Mutations in an antibody Fv modelled against a RimI-like acetylase

The target was the ribosomal protein S18 acetylase RimI-like enzyme from Amaricoccus: MQNGNSAVVRPARREEAADLARLGDMAGHGLPSYFWRHTAEPGQNPMEIGIARAIRDDADFSWRNAAVAEVDGRVAAAVVSYAIGDEPEPLDELGPIMRTLQSLENRALGSHYVNVLAVYPEFRRRGLGRALLEEAERRAGPRRLSLIVEDTNTAARRLYDAFGFRVAAEVPMVKEDWKSDANAWILMERPVSRDFQTAPGGTTL

The starting Fv, numbered sequentially along each chain, was: VH: EVQLVESGGGLVKPGGSLKLSCAASGFTESILKMSWVRQSPEKRLEWVAEVRLLLEKAYYPDTLTGRFTISRDNAKNTLYLEMTSLRSEDTAMYYCASEDDSGTYWGQGTLVTVSA VL: DIVMTQSPSSLAVSVGEKVTMSCRSSQSLRYVFSKKRYLAWFQQKPGQSPKMLIYWAKNRASGVPDRFTGSGSGTDFTLTISSVQAEDLAVYYCKQSLKFPTFGGGTKLEIK

The two are predicted to dock like this:
Amino acid sequence: MQNGNSAVVRPARREEAADLARLGDMAGHGLPSYFWRHTAEPGQNPMEIGIARAIRDDADFSWRNAAVAEVDGRVAAAVVSYAIGDEPEPLDELGPIMRTLQSLENRALGSHYVNVLAVYPEFRRRGLGRALLEEAERRAGPRRLSLIVEDTNTAARRLYDAFGFRVAAEVPMVKEDWKSDANAWILMERPVSRDFQTAPGGTTL
Amino acid sequence: EVQLVESGGGLVKPGGSLKLSCAASGFTESILKMSWVRQSPEKRLEWVAEVRLLLEKAYYPDTLTGRFTISRDNAKNTLYLEMTSLRSEDTAMYYCASEDDSGTYWGQGTLVTVSA
Amino acid sequence: DIVMTQSPSSLAVSVGEKVTMSCRSSQSLRYVFSKKRYLAWFQQKPGQSPKMLIYWAKNRASGVPDRFTGSGSGTDFTLTISSVQAEDLAVYYCKQSLKFPTFGGGTKLEIK
């Protein structure tokens, strides 16, 4: 149900990179900030690492690949999504945590991957998550949607089930010293929308 | 065409101060960060300061913290490096550099010589 | 700090020869959430300022000739010049930007 103040779904602006980093960390349940803390140097706030990445035009996690839901002039929520190519990424350079996540992404080749979907707490339960998934679906074109979610994130999984996602694979979670109550990463996928079954001339990856 | 023009270098005695300027022009994309990089007489390159424009924050190596200050005048599109308590090992060619999405650009450099 | 080690410190070749130089980092230059390696190569001709050749380990900057190729993995990187030209006389530096930037010591290329 829409609230009294209409939300506007629009492309993110570069100036909103800080919101993208915060919402990305929220979507990952602190895994991004866990890694940022291990990367940060003296005098550097870990969040600055995430912002520096979101500013770039040609990265996967980027403002260019993001849409926001705006309410009352504020960023209330964001989605970051992009196409995964046809070639699996090598795993041998990755540490244990990211190796498991990349192994799931490698099972979703050719999909439009939803990397971040998060809503700031004060804007939750207003349909913003679904609205942003609809935007990711429009951006996906002929590609199926994919995402990875923690097994214990029941609210997100209910949203994804209602949107038509189904479990495609799962792997046990490797945590090292990152603190999480989850036990598994779950890859979920959704087929192409009925309104966009085949693009003329084909969409290439 | 991106142009970065440094000025303000010269000869200074140990313990002295200098303020370098870098006038920037010709950008067609948003500037992500600007920095100062110095090259010693031995040709070693060393990053000495950067400002990240979206964050409006400045960063320095630990060895230079407290002696060097980077700042920017957005209205003049000019980057500054204020150097204090200069030492002979600060003798170098000081380059201004900027980064946008399409690349990293360097100025011609300005020479700072610290000697008695 | 991430230490960058370049080798050789200098080399001399004839025009038309293939040149390979290496840059090693003390830790992986891959950002954990990116497929990019944050390694750049710069060329500094005599009397000039450095100019970017390669970014993200393998991407040529605008206007850089095809004879320059960057390659490598998380800690070991290579710059290759497939057929050296006289104008390639320069010192070549690698730089990491995963963290606060650090540079290699350079490789001086001389033309016989």

All structures and binding outcomes described here came from computation, and none was measured.

The first design, light-chain Phe33Leu, was predicted to bind worse than the starting Fv, which remained the reference. Like phenylalanine, leucine lay against the target's Pro32, Phe35 and Met98. The smaller aliphatic side chain probably covered this hydrophobic patch less fully than the flat ring.

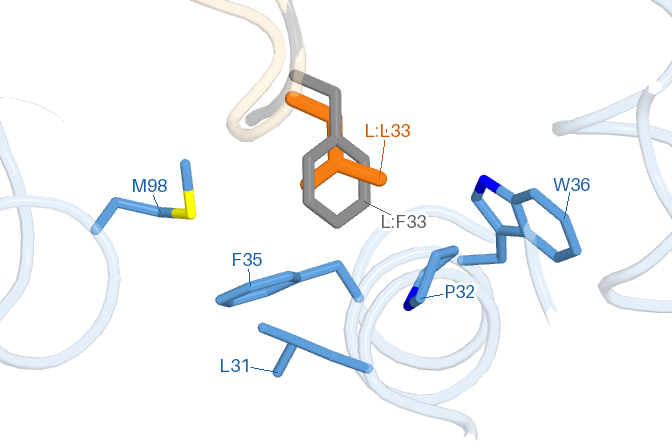
Light-chain Phe33Leu beside target Pro32, Phe35 and Met98, with the old side chain gray, the new one orange and target residues blue. Dashes in these pictures mark polar contacts in a single prediction; the text goes by what most predictions agree on, which may be fewer bonds.

Heavy-chain Lys57Arg, in CDR-H2, was also predicted to bind worse. Arginine preserved the salt bridge to target Glu48 but not lysine's packing against that residue, and light-chain Tyr31 lost its packing on target Trp36. Shape therefore seemed to matter here as well as charge.

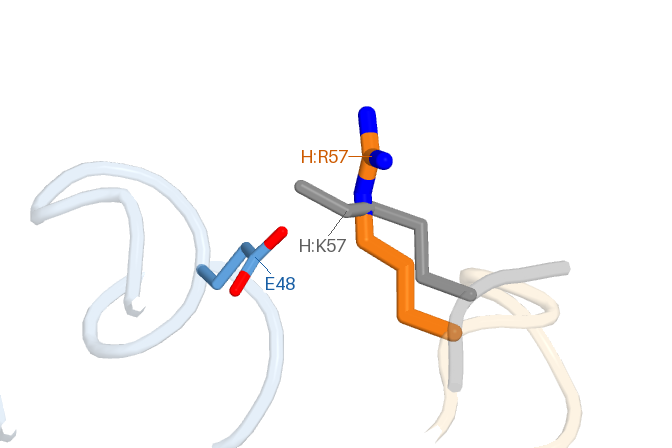
Heavy-chain Lys57Arg and target Glu48.

With light-chain Leu98Val, in CDR-L3, predicted binding was far worse. The leucine had only grazed target Arg53, and the mutant could not be placed on the target with confidence, so contacts offered no explanation.

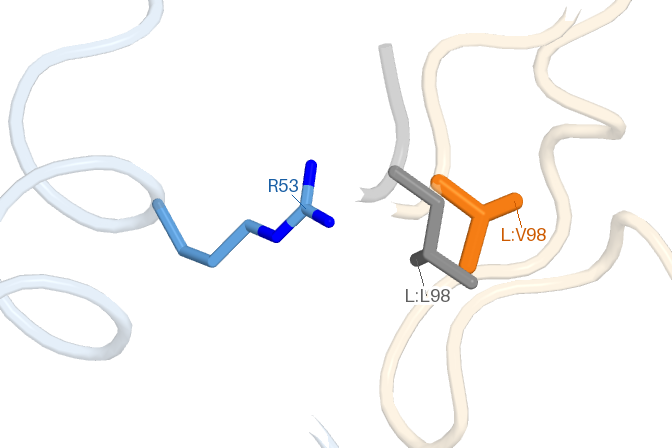
Light-chain Leu98Val and target Arg53.

Heavy-chain Arg52His was predicted to bind better and became the reference. Arginine had made marginal contact with target Gln44, Glu48 and Ala52, and histidine made equally faint contact with Ala52 and Ile55. The compact ring may have let neighbouring residues settle: heavy-chain Tyr59 now packed against target Gln44, and backbone hydrogen bonds joined heavy-chain Glu29 to target Arg14 and heavy-chain Asp101 to target Arg56. However, the salt bridge from heavy-chain Glu99 to that same Arg56 was lost.

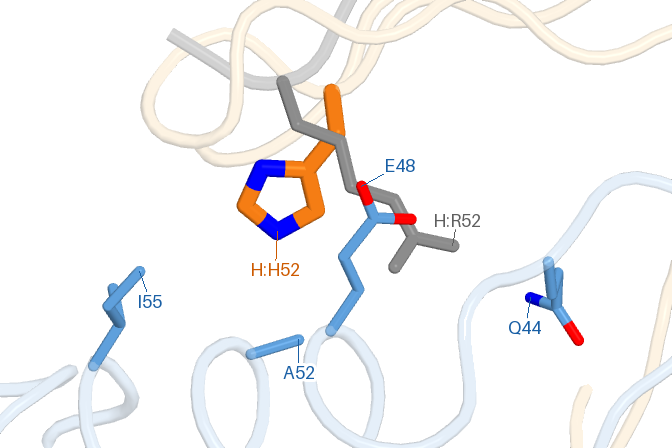
Heavy-chain Arg52His with target Gln44, Glu48, Ala52 and Ile55.

Heavy-chain Asp101His, in CDR-H3, left predicted binding about the same and was not retained. Aspartate had formed a salt bridge with target Arg56 while lying close to the like charges of Asp57 and Asp58. Histidine gave up the bridge, removed the repulsion and hydrogen-bonded to Asp57, effects that plausibly cancelled.

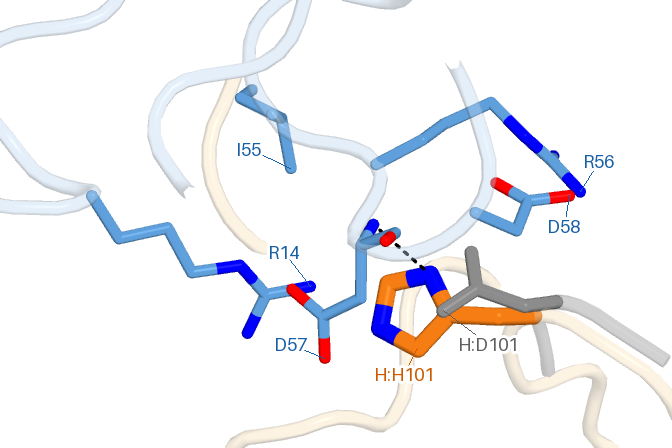
Heavy-chain Asp101His near target Arg56, Asp57 and Asp58.

The light-chain design Arg30Leu/Phe33Tyr was predicted to bind far worse. Leu30 still touched target Glu93 but lacked arginine's hydrogen bond to the Pro90 backbone and its packing on Leu94. Light-chain Tyr33 kept target Pro32 and Phe35 but lost Met98, perhaps because its hydroxyl suited the nonpolar patch poorly. The share due to each mutation could not be separated.

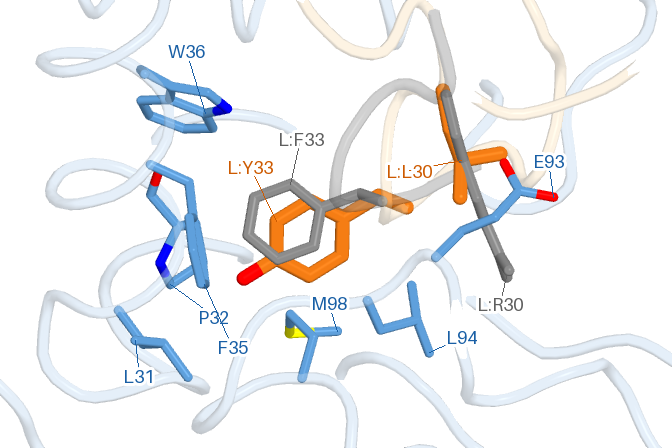
Light-chain Arg30Leu/Phe33Tyr with target Pro32, Phe35, Glu93, Leu94 and Met98.

Replacing a CDR-L1 tyrosine in light-chain Tyr31Met gave a design predicted to bind worse. Tyrosine had packed against target Arg53 and hydrogen-bonded to Trp36. Methionine, with no hydroxyl, kept only the packing, and nearby light-chain Tyr38 lost its hydrogen bond to target Arg53.

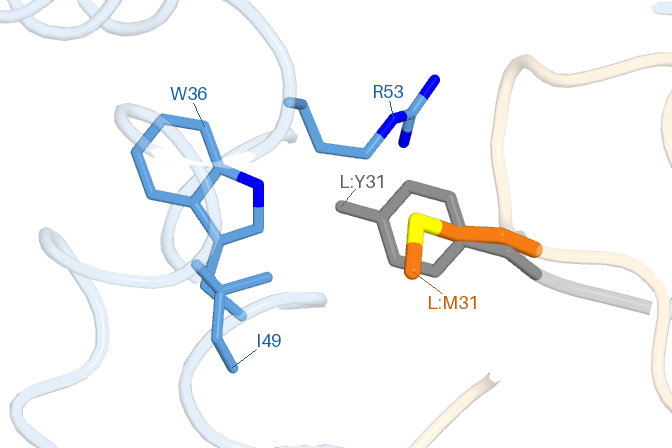
Light-chain Tyr31Met with target Trp36, Ile49 and Arg53.

Heavy-chain Asp100Thr/light-chain Phe100Trp was predicted to bind about as well as the reference, and neither mutation was kept. Either heavy-chain residue only brushed target Arg56. The light-chain tryptophan packed on target Glu41 and Gln44 as phenylalanine had, but the backbone hydrogen bond to Glu41 disappeared. In this pairing, the larger ring brought no evident benefit.

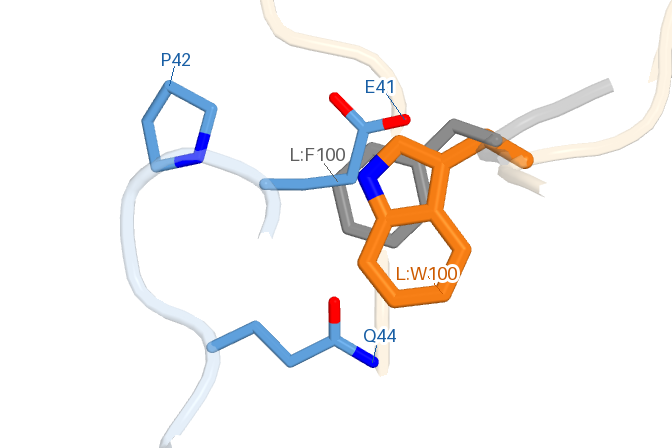
Light-chain Phe100Trp with target Glu41, Pro42 and Gln44.

Light-chain Tyr38Asp, in CDR-L1, was predicted to bind better and joined heavy-chain Arg52His in the reference. A hydrogen bond to target Arg53 became a salt bridge. Pairing this arginine with a carboxylate apparently outweighed the loss of the polar contacts between heavy-chain Asp101 and target Arg56.

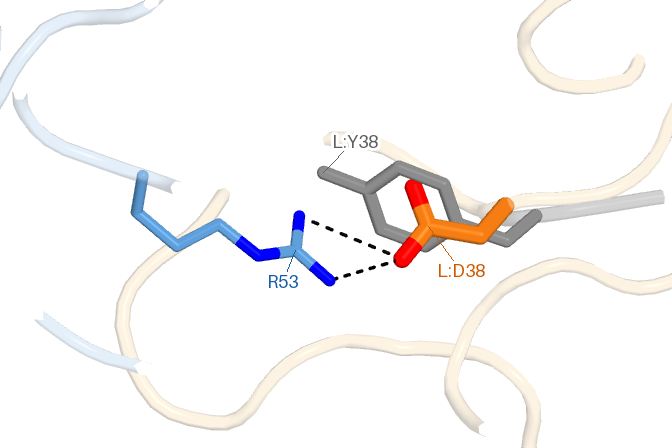
Light-chain Tyr38Asp and target Arg53.

For light-chain Tyr31Gln, the prediction was worse binding. Glutamine still rested on target Arg53 but, although polar, did not reproduce the hydrogen bond to Trp36 or the packing on Ile49. The salt bridge between light-chain Asp38 and target Arg53 also vanished, suggesting that the tyrosine helped to position that arginine.

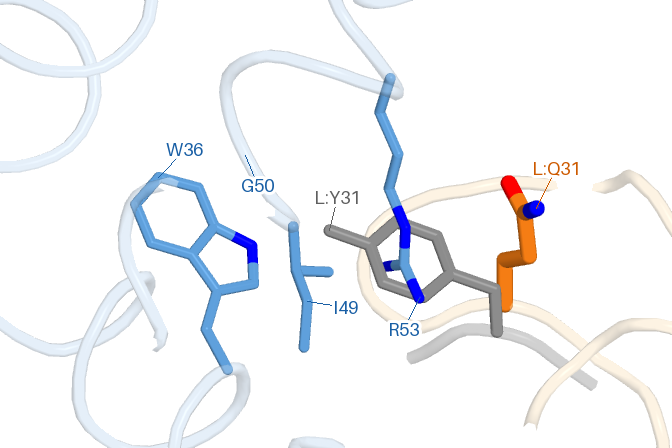
Light-chain Tyr31Gln with target Trp36, Ile49 and Arg53.

Heavy-chain Ser30Asn, in CDR-H1, made no appreciable difference to predicted binding and was set aside. Serine had scarcely reached target Arg14, whereas asparagine packed against it and hydrogen-bonded to both Arg14 and Asp57. The added contacts did not account for the unchanged outcome.

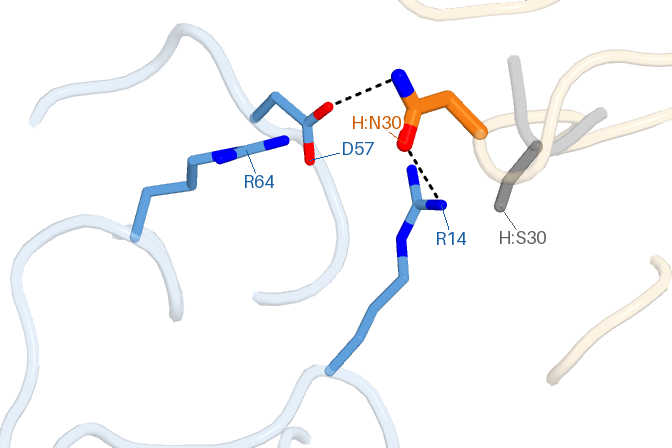
Heavy-chain Ser30Asn with target Arg14, Asp57 and Arg64.

The design heavy-chain Leu32Asp/light-chain Ser28Lys was predicted to bind better, and both mutations entered the reference. The leucine had packed on target Arg56, whereas aspartate formed a salt bridge with Arg14 and lay against Ile55. Heavy-chain Asp101 meanwhile switched its salt bridge from target Arg14 to Arg64. The light-chain lysine, like the serine before it, made only faint contact with the acidic loop around target Glu93. Both new charges complemented their surroundings, but neither mutation was tested alone.

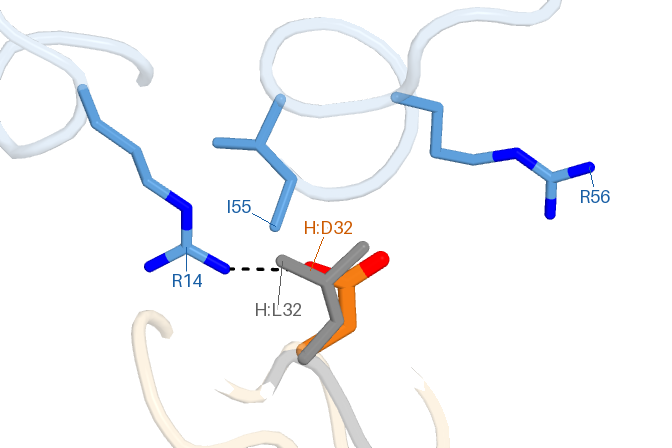
Heavy-chain Leu32Asp with target Arg14, Ile55 and Arg56.

Light-chain Arg37Lys was predicted to bind much like the reference and was not adopted. Both side chains formed a salt bridge with target Glu93, so either positive group appeared adequate.

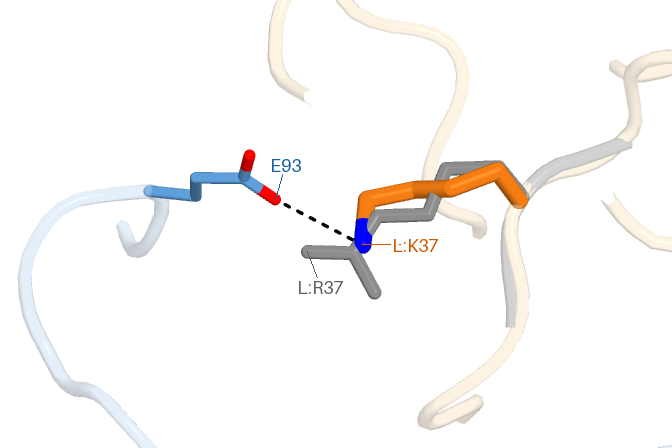
Light-chain Arg37Lys and target Glu93.

Light-chain Tyr31Ile was predicted to bind worse. Isoleucine touched target Arg53 but lost the packing on Trp36 and Ile49 and the hydrogen bond to Trp36, and light-chain Asp38 again lost its salt bridge to target Arg53. Taken with methionine and glutamine, this suggested that the site needed the reach of tyrosine's ring and hydroxyl together.

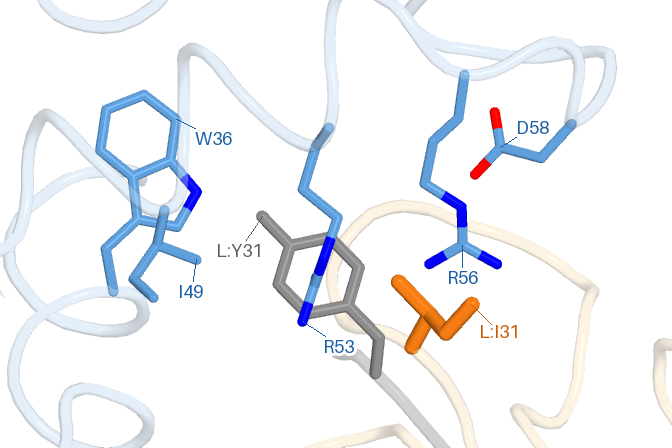
Light-chain Tyr31Ile with target Trp36, Ile49 and Arg53.

Heavy-chain Asp101Pro was likewise predicted to bind worse. Proline packed against target Asp57 in place of the salt bridge to Arg64, and light-chain Ser34 and Lys36 lost contact with target Asp58. Since histidine had been tolerated in an earlier reference, proline's rigid backbone and inability to donate a hydrogen bond may have mattered more than the missing charge.

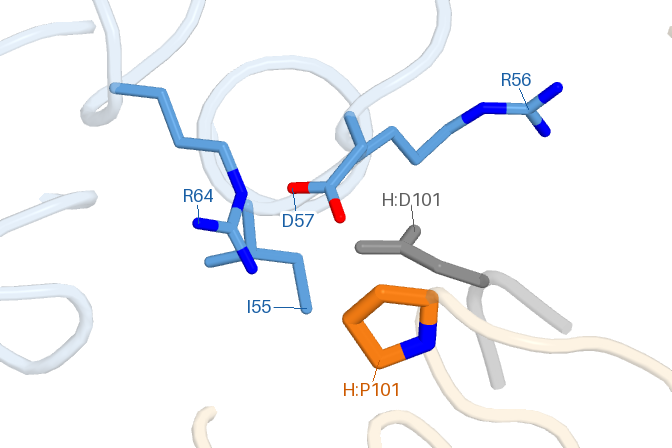
Heavy-chain Asp101Pro with target Asp57 and Arg64.

Light-chain Phe33Leu, repeated on the current reference, was again predicted to bind worse. Leucine touched target Pro32, Phe35 and Met98 and even added Trp36, but adjacent light-chain Val32 lost its packing on target Met98. The aromatic ring seemed to fit the patch better, however many residues the leucine reached.

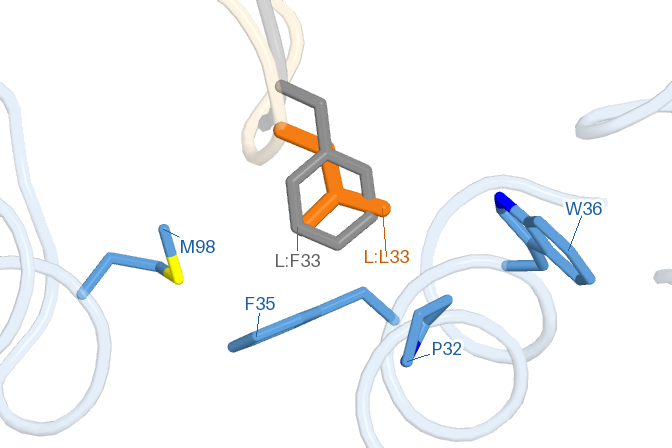
Light-chain Phe33Leu with target Pro32, Phe35, Trp36 and Met98.

The best design overall thus carried heavy-chain Leu32Asp/Arg52His and light-chain Ser28Lys/Tyr38Asp. It was predicted to bind far better than the starting Fv, with a confidently modelled interface.

Its sequence was: VH: EVQLVESGGGLVKPGGSLKLSCAASGFTESIDKMSWVRQSPEKRLEWVAEVHLLLEKAYYPDTLTGRFTISRDNAKNTLYLEMTSLRSEDTAMYYCASEDDSGTYWGQGTLVTVSA VL: DIVMTQSPSSLAVSVGEKVTMSCRSSQKLRYVFSKKRDLAWFQQKPGQSPKMLIYWAKNRASGVPDRFTGSGSGTDFTLTISSVQAEDLAVYYCKQSLKFPTFGGGTKLEIK

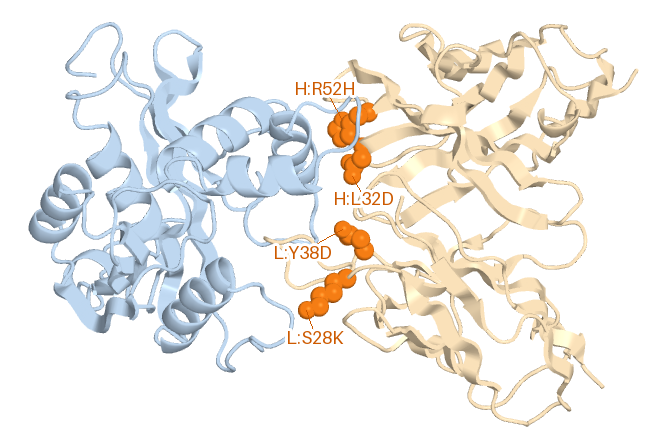
The final complex, with the target pale blue, the Fv pale orange and side chains that differ from the start as orange spheres.

The predictions favored an interface centred on CDR-L1, with light-chain Val32 and Phe33 covering the hydrophobic patch of target Pro32, Phe35 and Met98, and light-chain Tyr31 spanning target Trp36, Ile49 and Arg53. Around this core they favored complementary charges. Light-chain Asp38 met target Arg53 and Arg56, heavy-chain Lys57 met target Glu48, and either basic residue at light-chain position 37 met target Glu93. Heavy-chain Asp32 paired with target Arg14, although its benefit was seen only together with light-chain Lys28. Histidine was preferred to arginine at heavy-chain position 52, and either aspartate or histidine served at position 101.

The predictions disfavored replacing light-chain Tyr31 with non-aromatic residues or light-chain Phe33 with leucine, as well as light-chain Arg30Leu/Phe33Tyr, heavy-chain Lys57Arg and heavy-chain Asp101Pro. They also argued against shortening light-chain Leu98, despite how little it touched the target.